Biochemist: Which surface of the target, a DUF2794 domain-containing protein, does this nanobody cover?

The target is: MNLTPEDADPSENRAAARNTAAAPNRVTFDRLELNRILNLYGRMVANGEWRDYSIDFLRDRAVFSVFRRASEVPLYRIEKDPRLARKQGMYSVISATGLILRRGHELERVLLVIAPKPALV

The starting binder is: EVKLVESGGGLVQPGGSLRLSCAASGFTFRNRAMGWYRQTPGKQRDLVADILGEVSPKYGDSVKGRFTISRDNTKNTVYLQMNSLKPEDTAVYYCARLLYFDGGAVDYWGQGTQVTVSS

Backbone model:
């Protein structure tokens, strides 16, 4: 239940309720999510298609941005938005132009839209 | 050009502490997957710790509870705080930029800094 101090259940922090306002509420990728994303990233780097990434943890979503070259506009953004978890799914892949290429509940399935081609090259 | 420059190594007595620093440049550092590895002569480089954004770090079994990895994204620097040092911690310590998580794929290595734990 209380894996994090700022969970949605307010009954746990009586004595420290006023003191628990220290950390800002941000959406993050967990280790398993990052492993899946970085596994794809590593394959795309090996294929020569991607060269850099950045990660942003925002109030409403987490964003993994991939780049052909550093400091350019991202080729893709991989987003996690928990507000959509019970709707169309909290994971999405977004193109450089802002088009949502895939949205869904399962990260690995959403990532397939940008997975590397199967041919060994 | 990616550069990783380690510092803070040296000679320390058993039970002592050292703090290693790794200054990074030439890439987008913020929340980038980074790690510390170590190598003794005749052996492969072993994962000491990795750090990936705000995700909980992973440590090698022999250093858990004694070493702490951290980062400062504003200074493009990764740190390794080493406490309760033992002679078996003697090694060359390398900063690494990780290609992917799990401690196996490193795409850039630093030059290394020697840590010697000896009375």
């Amino acid at each position: 239940m209380n894996l994090t101090p700022e969970d949605a259940d307010p009954s746990e922090n009586r004595a420290a309720a006023r003191n628990t306002a220290a950390a800002p509420n941000r959406v993050t990728f967990d280790r398993l999510e990052l492993n899946r994303i970085l596994n794809l990233y590593g394959r795309m780097v090996a294929n020569g298609e991607w060269r850099d990434y950045s990660i942003d943890f925002l109030r409403d979503r987490a964003v993994f941005s991939v780049f052909r070259r550093a400091s350019e506009v991202p080729l893709y953004r991989i987003e996690k938005d928990p507000r959509l978890a019970r709707k169309q799914g909290m994971y999405s892949v977004i193109s450089a132009t802002g088009l949502i290429l895939r949205r869904g509940h399962e990260l690995e399935r959403v990532l397939l839209v940008i997975a590397p081609k199967p041919a060994l090259v | 050009e990616v550069k990783l420059v380690e510092s803070g190594g040296g000679l320390v007595q058993p039970g002592g502490s050292l703090r290693l620093s790794c200054a990074a440049s030439g890439f987008t550092f913020r929340n980038r997957a980074m790690g510390w590895y170590r190598q003794t002569p005749g052996k492969q480089r072993d994962l000491v710790a990795d750090i990936l954004g705000e995700v909980s770090p992973k440590y090698g079994d022999s250093v858990k509870g004694r070493f702490t990895i951290s980062r400062d994204n504003t200074k493009n620097t990764v740190y390794l705080q080493m406490n309760s040092l033992k002679p078996e911690d003697t090694a060359v310590y390398y900063c690494a930029r990780l290609l992917y998580f799990d401690g196996g794929a490193v795409d850039y290595w630093g030059q290394g800094t020697q840590v010697t734990v000896s009375s």

Structural biologist: It covers a helix and a neighbouring strand, which mix hydrophobic and charged side chains. Structures and outcomes alike are computed, not measured: each effect reflects how a model rates the interface. Numbering is sequential along each chain, with no antibody scheme. Each candidate carries a binder mutation and is compared with the reference, the best design so far.

Biochemist: Is predicted binding lost with Ala33 to Glu, in CDR1?

Structural biologist: Yes, it declines sharply. Ala33 makes a backbone hydrogen bond to target Tyr53, and with glutamate the binder cannot be placed reliably. A longer, charged side chain probably fits poorly so close to the strand.

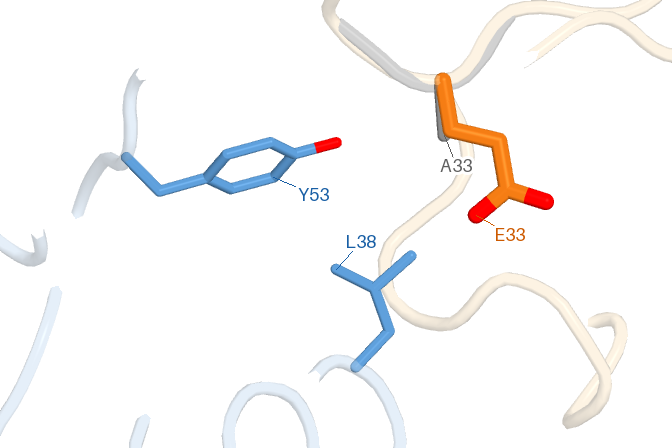
Ala33 to Glu, overlaid on the reference pose near target Leu38 and Tyr53, with the old side chain gray, the new one orange and target residues blue. Throughout, dashed lines are the polar contacts of just the one model drawn; some don't hold up in repeat predictions, and the text doesn't count them.

Biochemist: True or false: Phe101 to Glu, in CDR3, strengthens predicted binding.

Structural biologist: False; it gets much weaker. Phe101 rests against target Arg31. Glutamate might seem a natural partner for arginine, but no dependable pose emerges, suggesting that this spot needs nonpolar contact.

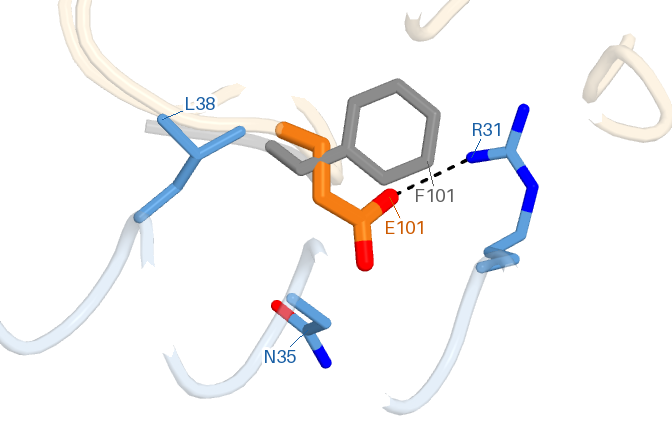
Phe101 to Glu, with target Arg31, Asn35 and Leu38.

Biochemist: Does Arg32 to Phe, in CDR1, undermine what the reference does well?

Structural biologist: Yes, severely, in the prediction. Arg32 forms a salt bridge with target Asp52 and lies against target Tyr53. Phenylalanine leaves the docking uncertain, and either the missing charge or the rigid ring could be responsible.

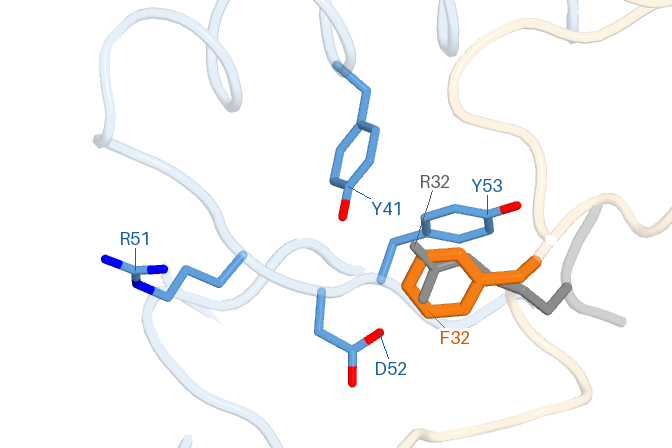
Arg32 to Phe, overlaid on the reference pose near target Tyr41, Asp52 and Tyr53.

Biochemist: Does Phe101 to Tyr reduce the expected affinity?

Structural biologist: No, it stays about the same. Tyrosine keeps the contact with target Arg31 and adds a hydrogen bond to it, but the pose shifts and there is no net benefit. Phenylalanine stays.

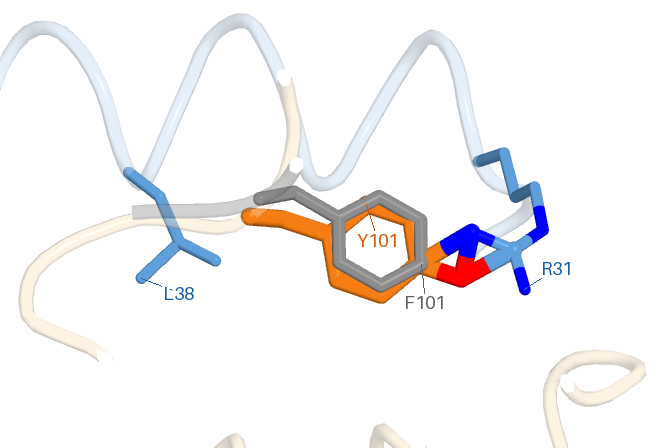
Phe101 to Tyr, with the old binder overlaid on the new pose near target Arg31 and Leu38.

Biochemist: Is modelled binding lost with Phe27 to Leu, in CDR1?

Structural biologist: Yes, it declines. Phe27 only grazes target Asp52, yet leucine yields no trustworthy pose. Direct contacts don't explain that; the ring may support the loop's shape.

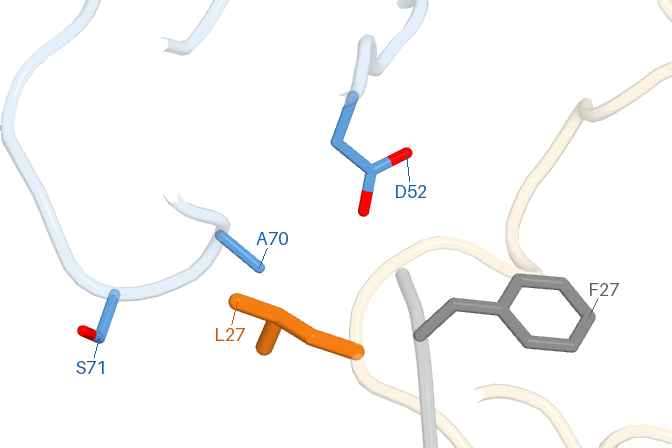
Phe27 to Leu, with target Asp52, Ala70 and Ser71.

Biochemist: True or false: Phe101 to Trp strengthens computed binding.

Structural biologist: False; it gets weaker. Where phenylalanine sits against target Arg31, tryptophan leaves the binder's position in doubt. Its double ring may be too bulky beside the helix.

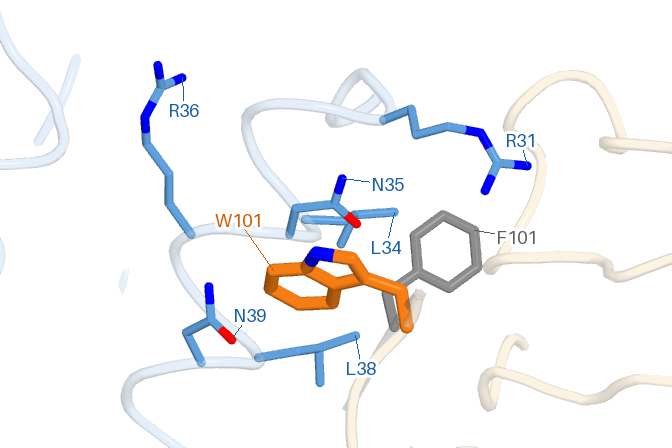
Phe101 to Trp, with target Arg31, Leu34, Asn35 and Leu38.

Biochemist: Does Phe27 to Asn undermine the reference?

Structural biologist: Yes, predicted binding falls. The faint contact with target Asp52 again gives way to an uncertain pose. Neither a polar nor an aliphatic replacement serves, which fits a structural role for the ring.

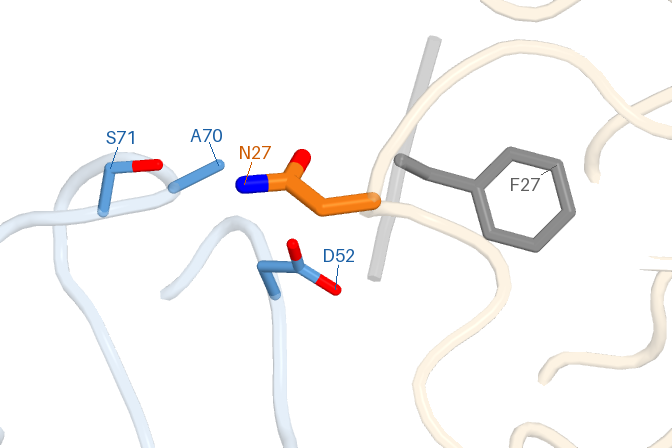
Phe27 to Asn, overlaid on the reference pose near target Asp52, Ala70 and Ser71.

Biochemist: Does Leu52 to Ile, in CDR2, reduce predicted affinity?

Structural biologist: No, it raises it. Leucine touches target Leu34, while isoleucine reaches target Ile55 as well, and binder Tyr100 gains contact with target Gly42. Branching nearer the backbone seems to suit this hydrophobic patch between helix and strand. This candidate becomes the reference.

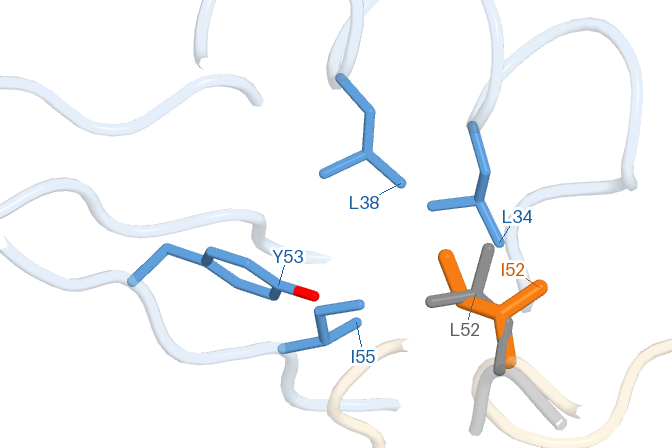
Leu52 to Ile, with target Leu34, Leu38, Tyr53 and Ile55.

Biochemist: Is binding expected to be lost with Arg32 to Tyr?

Structural biologist: Yes, it drops steeply. In this reference, Arg32 pairs with target Asp52 and both hydrogen-bonds to and leans on target Tyr53. Tyrosine, like phenylalanine, gives no reliable pose, so a hydroxyl apparently cannot rescue a ring here.

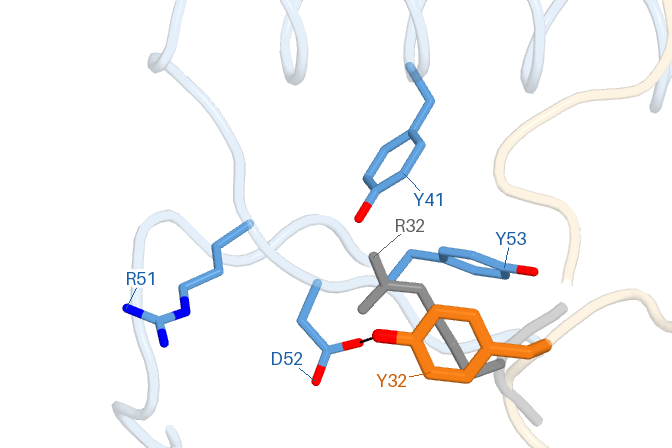
Arg32 to Tyr, with target Tyr41, Arg51, Asp52 and Tyr53.

Biochemist: True or false: Arg32 to Gly strengthens predicted binding.

Structural biologist: True, it improves. Glycine gives up the salt bridge and only brushes target Tyr53, but binder Arg97, in CDR3, now pairs with target Asp52 and lies against that tyrosine. Glycine probably makes room for another arginine to do the job, which points to bulk as the trouble with the rings. Gly32 joins Ile52 in the reference.

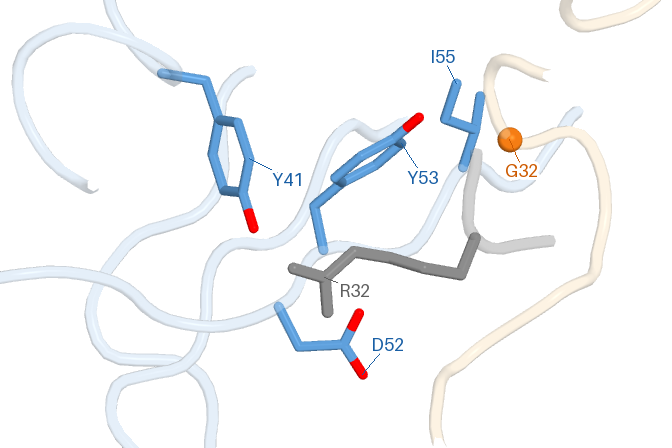
Arg32 to Gly, with target Tyr41, Asp52, Tyr53 and Ile55.

Biochemist: Does Val55 to Gly, in CDR2, undermine what the reference does well?

Structural biologist: Yes, modelled binding weakens. Valine nestles against target Asp30 and Arg31. Glycine makes no consistent contact, and binder Ile52 loses touch with target Leu38, so valine may also steady its neighbours.

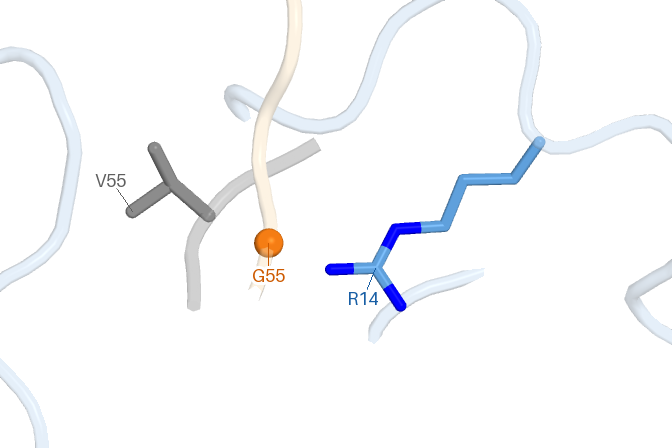
Val55 to Gly, with the old binder overlaid on the new pose and target Arg14 drawn.

Biochemist: Does Pro57 to Gly, also in CDR2, reduce computed affinity?

Structural biologist: Yes, it reduces it. Either residue only skims target Arg31, but binder Val55 loses its packing against that arginine. Proline's rigidity plausibly holds the loop in position, whereas glycine lets it move.

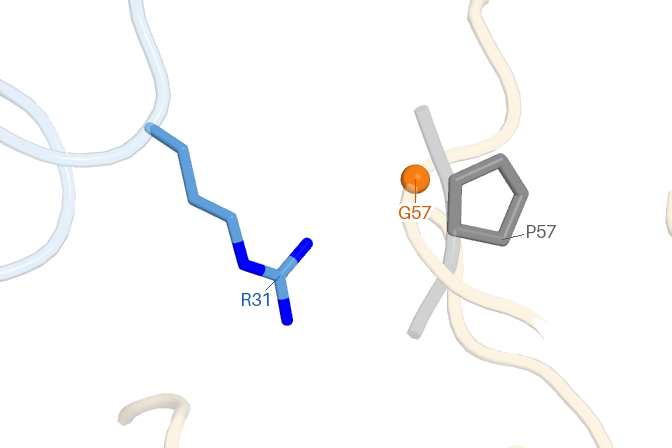
Pro57 to Gly, with target Arg31.

Biochemist: Is predicted binding lost with Phe101 to Leu?

Structural biologist: No, it's gained. Phenylalanine by now contacts target Arg31 and Asn35; leucine keeps both and adds target Leu38. A smaller, flexible hydrophobic side chain seems to fit the helix better, even though binder Ser56 loses its backbone hydrogen bond to target Arg31. Leu101 is carried into the reference.

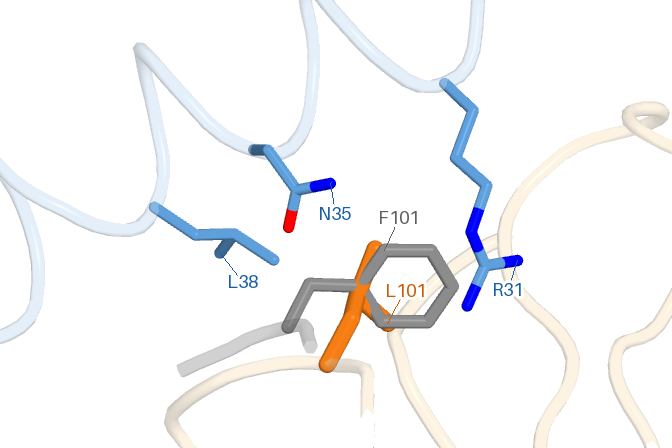
Phe101 to Leu, with target Arg31, Asn35 and Leu38.

Biochemist: True or false: Leu101 to Tyr strengthens modelled binding.

Structural biologist: False; it gets far weaker. Leucine's packing shrinks to a glancing contact with target Leu38. Binder Ser56 regains its hydrogen bond, but target Arg31 loses contact with binder Lys58 and a salt bridge with binder Asp102, while binder Tyr100 leaves target Gly42. Tyrosine matches phenylalanine in the starting design, so a mutation's effect appears to depend on what it replaces and what surrounds it.

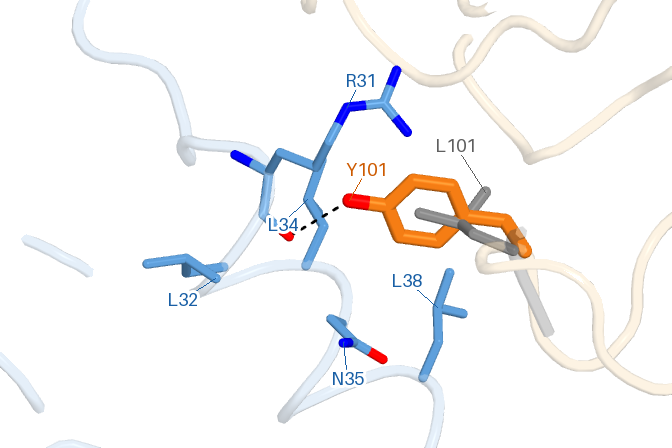
Leu101 to Tyr, with target Arg31, Leu34, Asn35 and Leu38.

Biochemist: Does Arg30 to Tyr, in CDR1, undermine the reference?

Structural biologist: Yes, predicted binding suffers greatly. Arginine's salt bridge with target Asp56 gives way to faint contacts with target Ser54, Ile55 and Asp56. Binder Asn31 also loses target Phe57, and binder Val55 loses target Asp30. The charge pair likely anchors this edge of the interface.

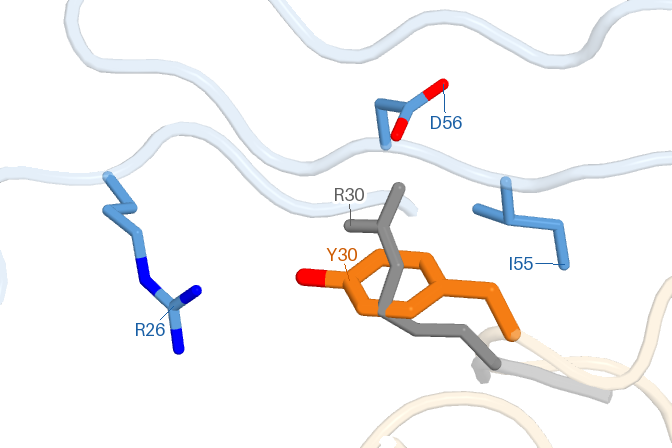
Arg30 to Tyr, with target Arg26, Ile55 and Asp56.

Biochemist: Does Thr28 to Leu, in CDR1, reduce the expected affinity?

Structural biologist: No, it leaves it about as is. Leucine keeps the backbone hydrogen bond to target Asp52 and the contact with target Ser54. It loses threonine's side-chain hydrogen bond but adds packing against target Asp52, Tyr53, Phe67 and Ala70. The trade seems even, and Thr28 stays.

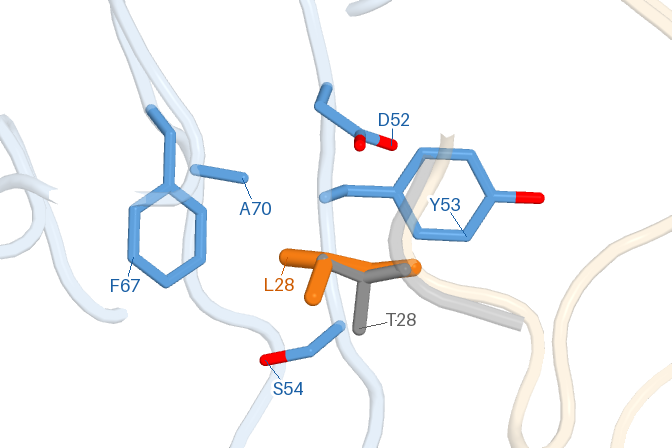
Thr28 to Leu, with target Asp52, Tyr53, Ser54, Phe67 and Ala70.

Biochemist: Is computed binding lost with Gly32 to Ile?

Structural biologist: Yes, it declines. Isoleucine meets target Tyr53 more fully than glycine, but binder Arg97 loses that contact while gaining a hydrogen bond to the backbone of target Arg51. Binder Thr28 also loses its hydrogen bonds to target Asp52. Bulk here again seems to disturb the neighbours.

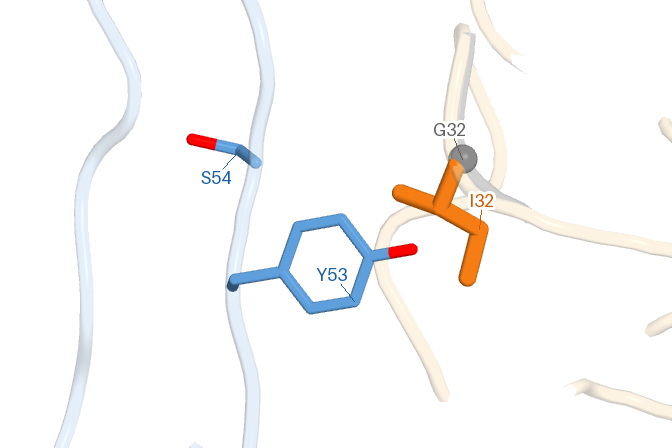
Gly32 to Ile, with the old binder overlaid on the new pose near target Tyr53 and Ser54.

Biochemist: True or false: Val55 to Pro strengthens predicted binding.

Structural biologist: False; it gets much weaker. Valine's contacts with target Asp30 and Arg31 vanish, although binder Ser56 recovers its backbone hydrogen bond to that arginine. Like glycine, proline finds no lasting contact, and its constrained backbone may distort the loop as well.

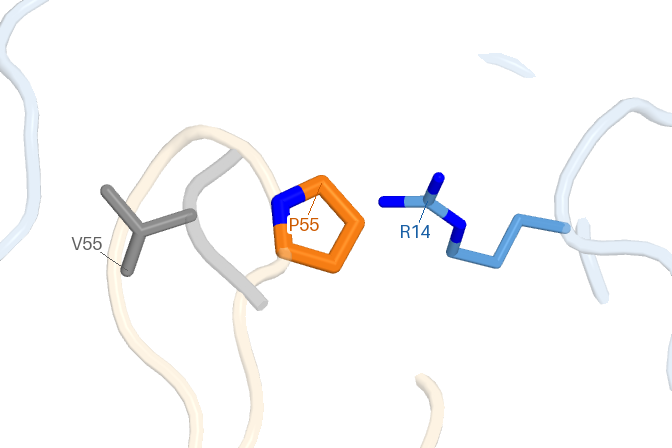
Val55 to Pro, with the old binder overlaid on the new pose and target Arg14 drawn.

Biochemist: Which candidate is best overall?

Structural biologist: The one combining Leu52 to Ile, Arg32 to Gly and Phe101 to Leu. It ranks far above the starting design, and its interface is confidently predicted.

Its sequence is: EVKLVESGGGLVQPGGSLRLSCAASGFTFRNGAMGWYRQTPGKQRDLVADIIGEVSPKYGDSVKGRFTISRDNTKNTVYLQMNSLKPEDTAVYYCARLLYLDGGAVDYWGQGTQVTVSS

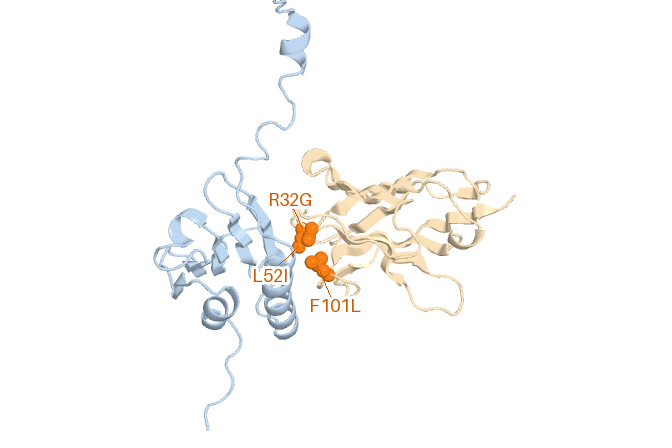
The whole final complex, with the target pale blue, the binder pale orange and side chains that differ from the start as orange spheres.

Biochemist: So what does this target want from a binder?

Structural biologist: Along the strand, the predictions favor arginines facing the aspartates: binder Arg30 with target Asp56, and binder Arg97 with target Asp52. Binder Thr28, Asn31 and Ala33 add hydrogen bonds to target Asp52, Ile55 and Tyr53, respectively. Binder position 28 also accepts leucine, while 32 does best as glycine.

Along the helix, they favor medium-sized aliphatic side chains. Binder Ile52, Val55 and Leu101 together cover target Arg31, Leu34 and Leu38, and binder Leu99 and Tyr100 extend the packing around target Gly42. Binder Asp50 and Asp102 balance the charge of target Arg31.

In the binder, they disfavor rings or isoleucine at 32, glutamate at 33 or 101, aromatics in place of Leu101, tyrosine at 30, and glycine or proline at 55. They also favor keeping Phe27 and Pro57, which hardly meet the target but may shape the loops that do.